# Designing a minibinder against a sporulation protein

How do you grip a surface that mixes oily side chains, charged glutamates and exposed backbone? The oily groups favor burial, while polar groups need new partners for any water they lose. That is the problem posed by this site on a sporulation protein from the Terrabacteria group.

The target sequence: MMKTMDQTLGYLRETLSNYTEDHSEGRNLYKKLKEGAYTSEASFVRDLNQREIHFLNHMLPKEINYAKEEQDEKRAHELNEVFELLF

The starting binder, a helical protein of 90 residues: SEEFLKNFSPEAQKLVRELLRLLREFQRTFSEETLKKMKSVNRIIRRALMSNNGDPEKVKELIDAIIEEAKKILSPEEFEYMRKRIAEIQ

This is the structural model for those sequences.
Amino acid sequence: MMKTMDQTLGYLRETLSNYTEDHSEGRNLYKKLKEGAYTSEASFVRDLNQREIHFLNHMLPKEINYAKEEQDEKRAHELNEVFELLF
Amino acid sequence: SEEFLKNFSPEAQKLVRELLRLLREFQRTFSEETLKKMKSVNRIIRRALMSNNGDPEKVKELIDAIIEEAKKILSPEEFEYMRKRIAEIQ
């Protein structure tokens, strides 16, 4: 199944908009998504440094769980697609 | 990220750093299709790094687990490439 780059990264960008005031990593990641020309979540992940990966490893499980609790299966799926590329 | 390595012996720290650098290299060089296959490998790495207490034997177990899982999900050509590169750092 082909997934458009805008859908997955769009969900991530929206989620990150809530993390721009109090977290420098959130601001940096939000800026990367707004200004970058990433064609896929894989290309985005390839461009991350370790601090950004660490931040996402903390943020994404919480946000995925929130989406599941709200029964927003699409958001949970799309955020998980990013999370599954991280280690 | 380097903070979790503080409890590892110097030898174990070096091996983990080399492994992570190599895995990031794979992430940059493998096709997106291959990266989708590797999600289970990523989960193994993530879980092990969050739970390890710096035991060098656990690092060896991690490498063995990565190889065992990769064998199940990658093509023979992809698996042999990964196995060879991992062997070079041991």

The binder's second and third helices surround the target's terminal F87 and reach its helical stretches around A42 and E84. Each variant mutates the working design, meaning the best one so far. All structures and binding changes here are computed predictions, not measurements.

## Q27->E/R43->Y

For this binder, Q27->E/R43->Y is predicted to hinder binding severely. In the starting design, binder Q27 hydrogen-bonds to the backbone of target L85, and binder R43 forms a salt bridge with target E84. Glutamate lacks glutamine's donor group and tyrosine lacks arginine's charge, so both contacts may suffer, though the variant cannot be placed reliably.

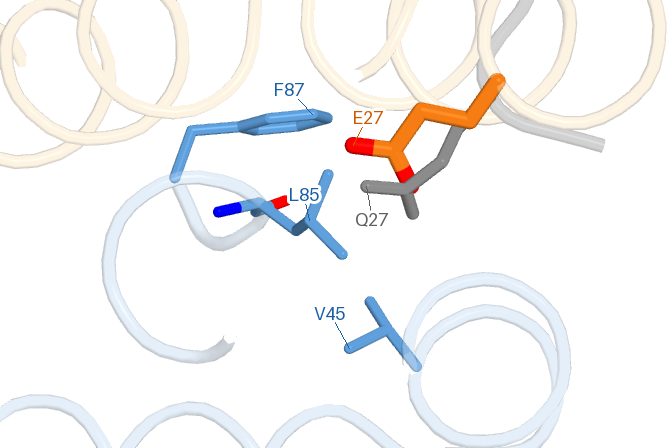
Q27->E laid onto the earlier pose, with the old side chain gray, the new one orange, and target V45, L85 and F87 blue. Dashes in these pictures mark polar contacts in a single prediction; the text counts only contacts that most of the models share.

## L23->D/R24->V/L35->K

Carrying L23->D/R24->V/L35->K, the binder is expected to attach far less firmly. Its L23 and R24 normally lie against target F87, with the arginine also bonding to target backbone. No dependable complex emerges, plausibly because charges replace two oily side chains and valine cannot make arginine's hydrogen bonds.

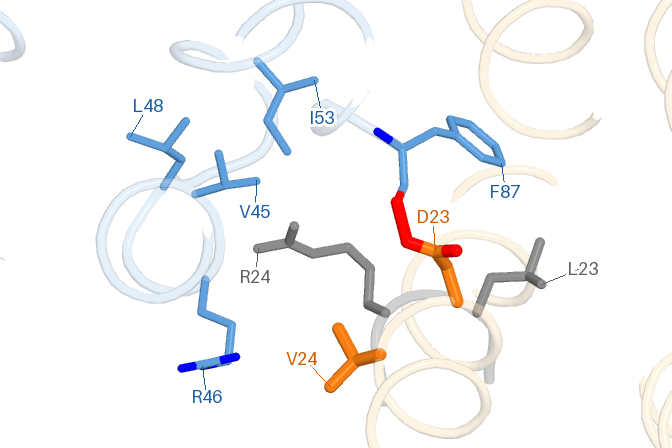
R24->V and L23->D with target V45, R46, L48, I53 and F87.

## L23->V/Q27->K

With L23->V/Q27->K, predicted binding comes out much weaker than for the working design. Binder L23 rests against target F87, whereas the shorter valine only grazes it. The lysine keeps the bond to target L85 and adds contacts with F87, so poorer packing at position 23 is a reasonable suspect, though lysine may share the blame.

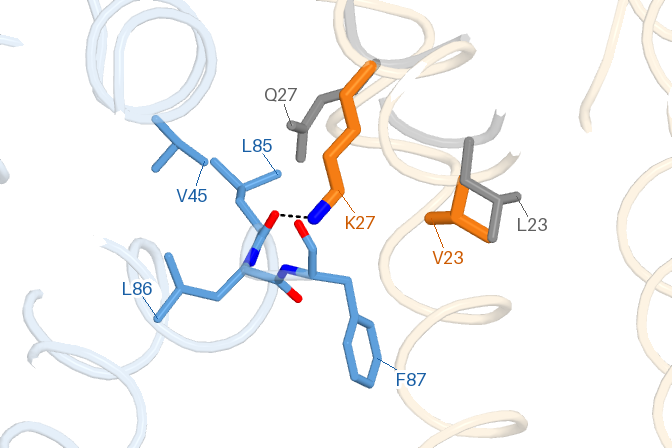
Q27->K and L23->V beside target V45, L85, L86 and F87.

## F4->K/L35->I

F4->K/L35->I registers as a computed improvement on the working design. In the binder's third helix, L35 only brushes the target, while isoleucine settles against target A42 and R46. Binder M38 also gains contact with target F87, and binder R28 bonds to the backbone of target L48.

Position 4 has no lasting target contact either way, which suggests that isoleucine's shape drives the gain, although neither mutation is tested alone. Both are carried forward.

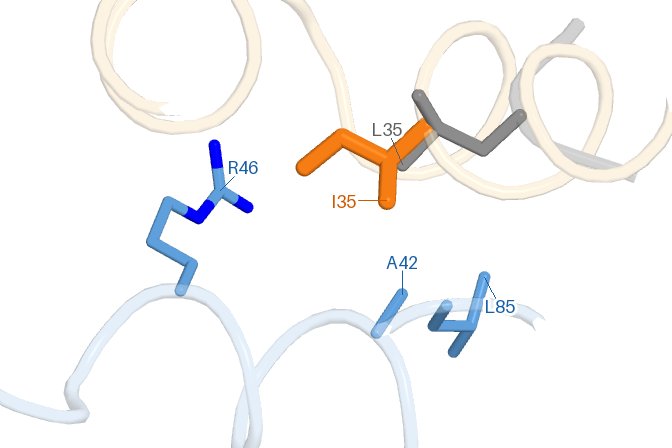
L35->I beside target A42, R46 and L85.

## R28->L/K36->S/N42->D

After R28->L/K36->S/N42->D, the binder is predicted to hold on far more loosely, and its placement is uncertain. Binder N42 ordinarily bonds to the backbone of target E84 and L86, where aspartate would bring negative charge and no donor. The other mutations remove side chains that contact target L48 and A42.

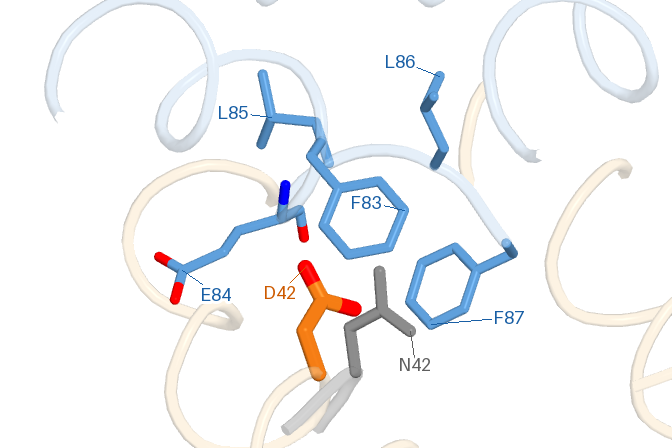
N42->D laid onto the earlier pose, beside target F83 through F87.

## K36->L/E61->A

In the model, K36->L/E61->A is roughly binding-neutral. Leucine keeps the lysine's contact with target A42 and adds E41, while binder position 61 stays out of the interface. Binder E32 gains a hydrogen bond and binder R28 loses one, so the changes may cancel. Neither mutation is kept.

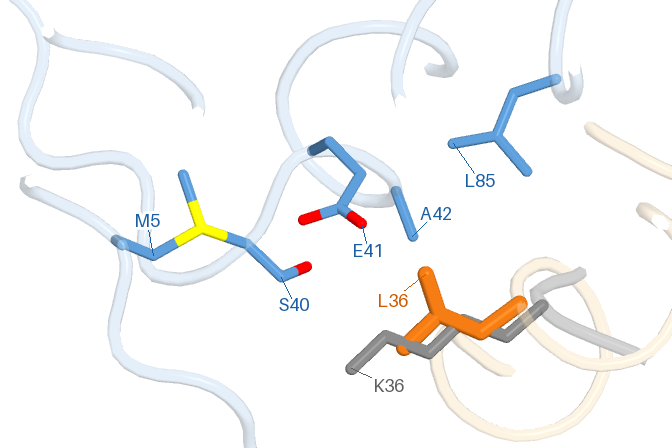
K36->L near target E41, A42 and L85.

## Q27->K/K36->R

Carrying Q27->K/K36->R, the binder is expected to attach less firmly. The new lysine still bonds to target L85, and the arginine still meets target A42. However, binder L20 and M38 both lose contact with target F87, and looser packing around that ring may outweigh the contacts gained elsewhere.

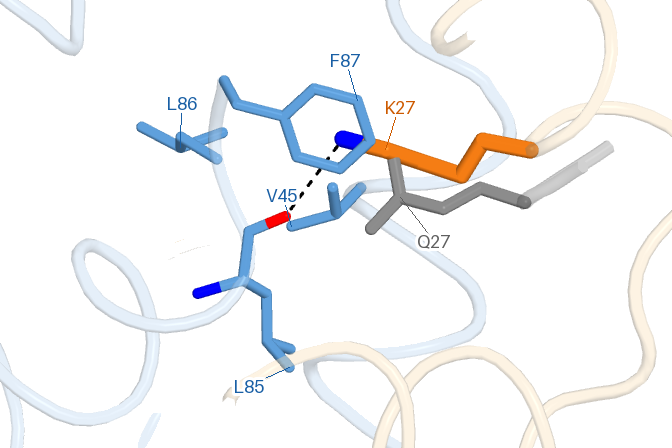
Q27->K among target V45, L85, L86 and F87.

## L23->W/R28->E

With L23->W/R28->E, modelled binding comes out far weaker, with no trustworthy pose. Tryptophan may be too bulky for leucine's place beside target F87. Glutamate, meanwhile, cannot donate the hydrogen bond that binder R28 makes to the backbone of target L48.

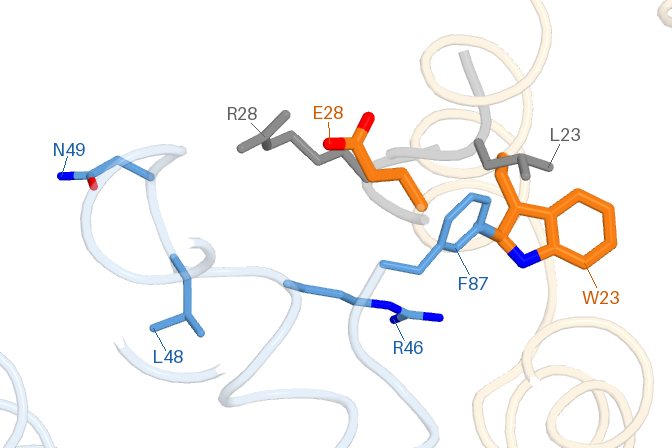
R28->E and L23->W with target R46, L48, N49 and F87.

## Q27->K/E32->Y

Q27->K/E32->Y marks a large predicted regression. Binder E32, early in the third helix, hydrogen-bonds to target S40 and sits against A42 and S43. An aromatic ring may fit poorly there, but the new geometry is unresolved, and Q27->K also appears in earlier losing variants.

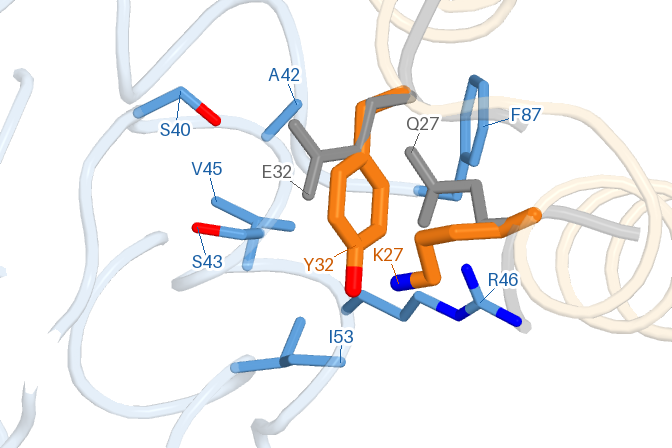
E32->Y and Q27->K with target S40, A42, S43, V45 and F87.

## K36->M/K39->H

After K36->M/K39->H, the modelled binder holds on more loosely than the working design does. Methionine broadens the packing at position 36, but histidine gives up the salt bridges from binder K39 to target E41 and E81. Being shorter and mostly uncharged, it probably suits this acidic patch less well.

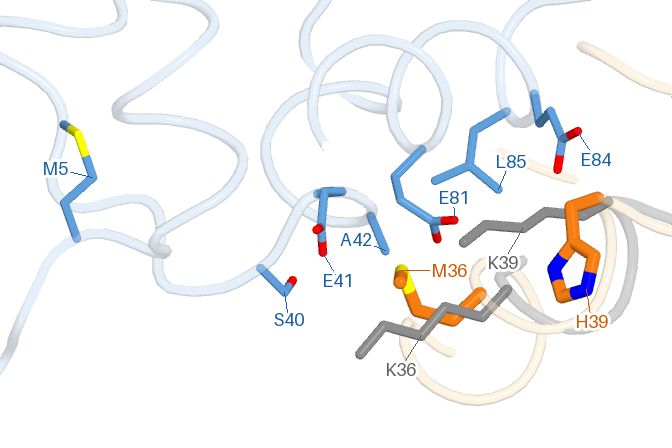
K39->H and K36->M near target E41, A42, E81, E84 and L85.

## V16->A/R28->K/I45->L

For this binder, V16->A/R28->K/I45->L is predicted to leave binding about the same. Lysine loses the bond from binder R28 to target L48, but binder R24 picks up bonds to the backbone of target V45 and R46, perhaps compensating. Leucine preserves contact with target F87, and position 16 has no regular target partner. The working design stays.

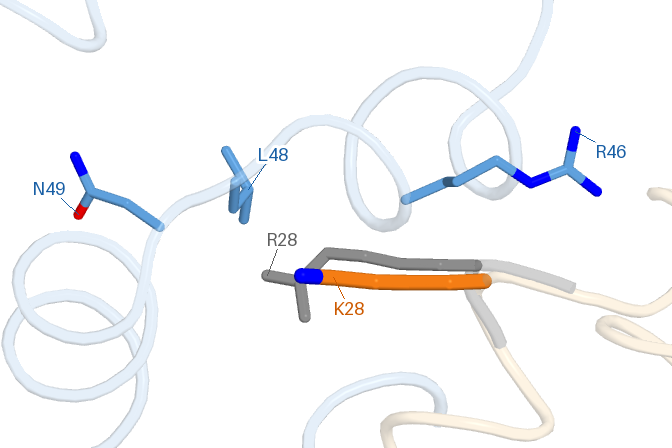
R28->K beside target R46, L48 and N49.

## R24->K/R46->L

Carrying R24->K/R46->L, the binder is expected to attach much less firmly. Binder R46 hydrogen-bonds to target N57 and the backbone of F83 and L86, and leucine keeps none of this. At position 24, lysine bonds to target F87 instead of L48. Both changes suggest that arginine's reach and branched, hydrogen-donating tip matter here.

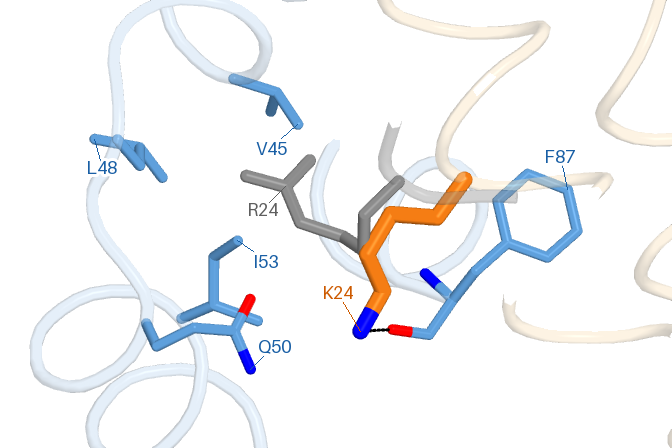
R24->K near target L48, Q50, I53 and F87.

## L20->Y/K39->L/N42->H

With L20->Y/K39->L/N42->H, computed binding comes out far weaker. Tyrosine still meets target F87, and histidine retains asparagine's bonds to the target backbone. Leucine, however, cannot form salt bridges with target E41 and E81. That is a likely cost, though binder M38 and R46 also lose contacts.

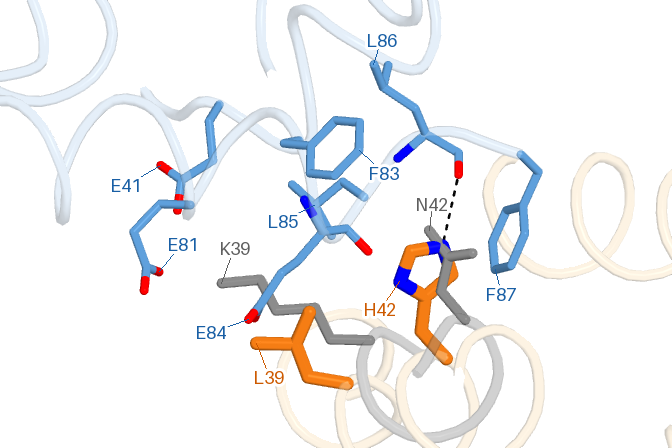
N42->H and K39->L with target E41, E81, E84, L86 and F87.

## Q27->N/K39->H

Q27->N/K39->H is a steep step back in predicted binding, and no convincing complex forms. Asparagine is one carbon shorter than glutamine and may fall short of the backbone of target L85. Histidine again removes the full positive charge facing target E41 and E81.

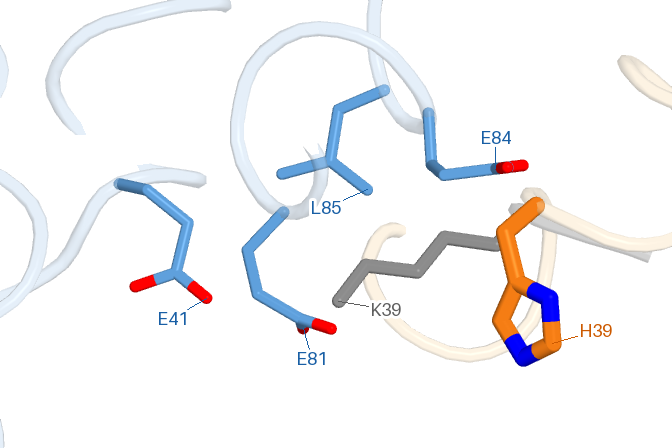
K39->H with target E41, E81, E84 and L85.

## I45->R/R46->Q

After I45->R/R46->Q, the binder is predicted to grip far more loosely. Binder I45 offers target F87 an oily surface, and binder R46 ties into the neighboring target backbone. Their replacements only skim the target, so the loss probably reflects both packing and hydrogen bonding.

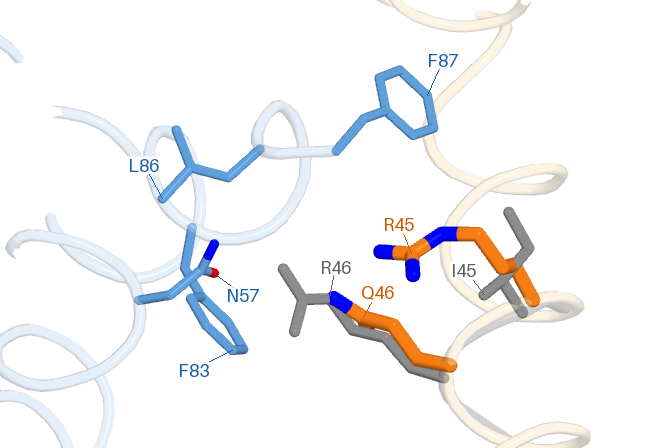
R46->Q and I45->R beside target N57, F83, L86 and F87.

## R24->L/R46->E

In the model, R24->L/R46->E greatly hinders binding and leaves the pose in doubt. Both binder arginines hydrogen-bond to target backbone, at L48 on one side and F83 and L86 on the other. Neither new side chain can donate such bonds, which may explain the drop.

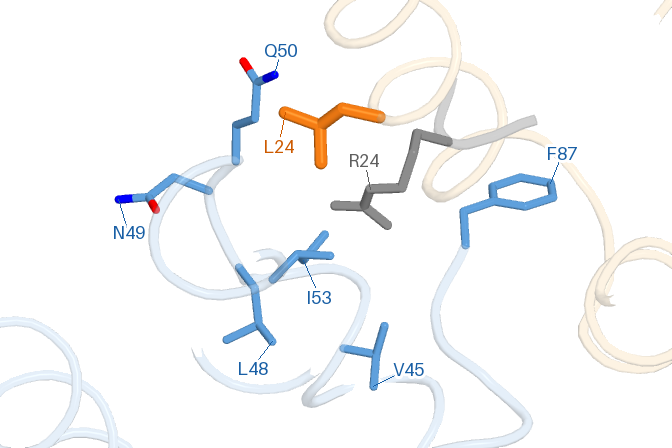
R24->L with target L48, Q50, I53 and F87.

## E2->Y/K36->L/E68->A

Carrying E2->Y/K36->L/E68->A, the binder is expected to attach more firmly. In its N-terminal loop, E2 has no persistent target contact, but tyrosine lies against target F87 and bonds to the backbone of L86. Binder S1 now meets target N57, the leucine touches target E41 and A42, and position 68 remains outside the interface.

Since K36->L appeared earlier in a neutral variant, tyrosine is the likeliest contributor, though it is not isolated. All three mutations join the working design.

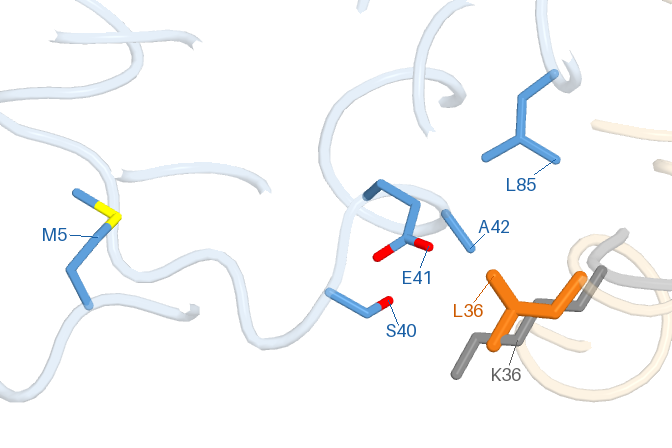
K36->L beside target S40, E41, A42 and L85.

## R28->K/I45->L/S51->Q

With R28->K/I45->L/S51->Q, predicted binding comes out about equal to the working design's. Lysine drops the bonds to the backbone of target R46 and L48, and binder R24 again appears to take over. Leucine maintains contact with target F87, while position 51 does not engage the target. None is adopted.

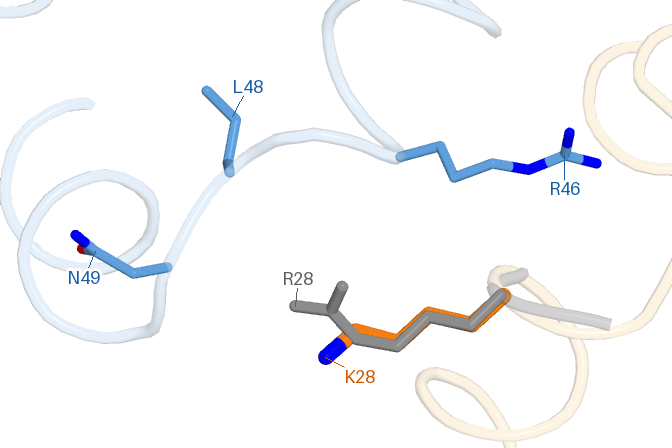
R28->K near target R46, L48 and N49.

## I45->L/I73->V

I45->L/I73->V is a large computed regression. Leucine still meets target F87, and binder position 73 lies outside the interface, although binder Y2 loses its bond to target L86. These contacts do not readily explain so large a drop. Because I45->L appears in neutral variants too, valine may be unsettling the binder's own fold.

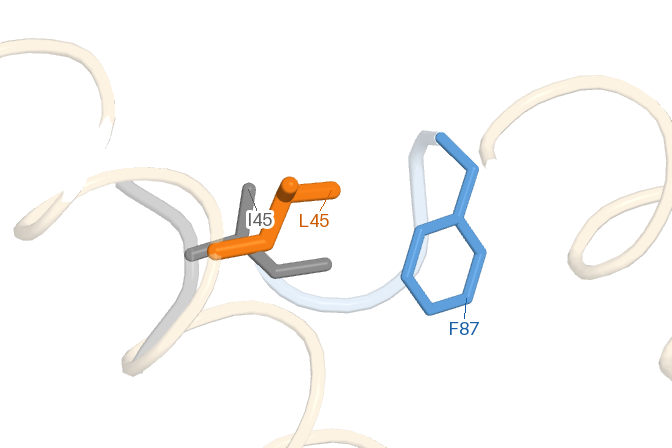
I45->L beside target F87.

## The resulting design

The best design overall carries E2->Y/F4->K/L35->I/K36->L/E68->A. It is predicted to bind far better than the start, with a confidently modelled interface.

Its sequence: SYEKLKNFSPEAQKLVRELLRLLREFQRTFSEETILKMKSVNRIIRRALMSNNGDPEKVKELIDAIIAEAKKILSPEEFEYMRKRIAEIQ

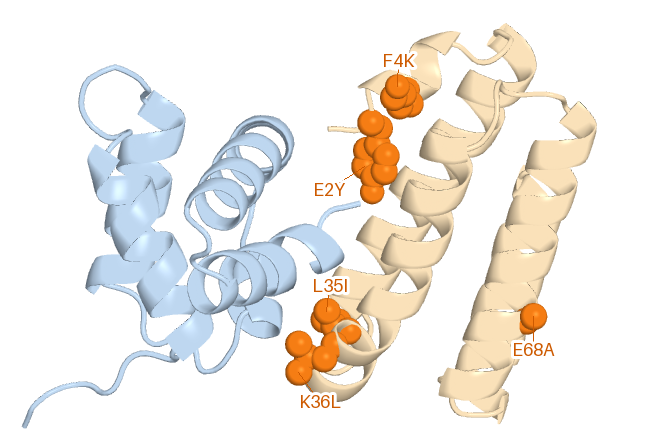
The final complex, with the target pale blue, the binder pale orange, and side chains that differ from the start as orange spheres.

## What this target wants

The predictions favor a snug, largely hydrophobic enclosure for target F87, built from binder L20, L23, M38, V41 and I45, with Y2 reaching in from the loop. Binder I35 and L36 supply a smaller oily patch against target A42.

Around that packing, they favor hydrogen-bond donors facing exposed target backbone: amides at binder Q27 and N42, and arginine at binder R46 and the R24 and R28 pair. Lysine seems tolerable at 28 when R24 can step in. Binder K39 and R43 provide positive charge for target E41, E81 and E84, while binder E32 accepts a hydrogen bond from target S40.

Because the mutations come in groups, the warnings are inferences. Predicted binding falls in variants that resize or charge binder L23, put a charge at 45, remove the charge at 39, or replace binder R24, Q27 or R46. Avoid acidic side chains where the binder donates hydrogen bonds to the target's backbone, and look for added packing that leaves this polar network largely in place.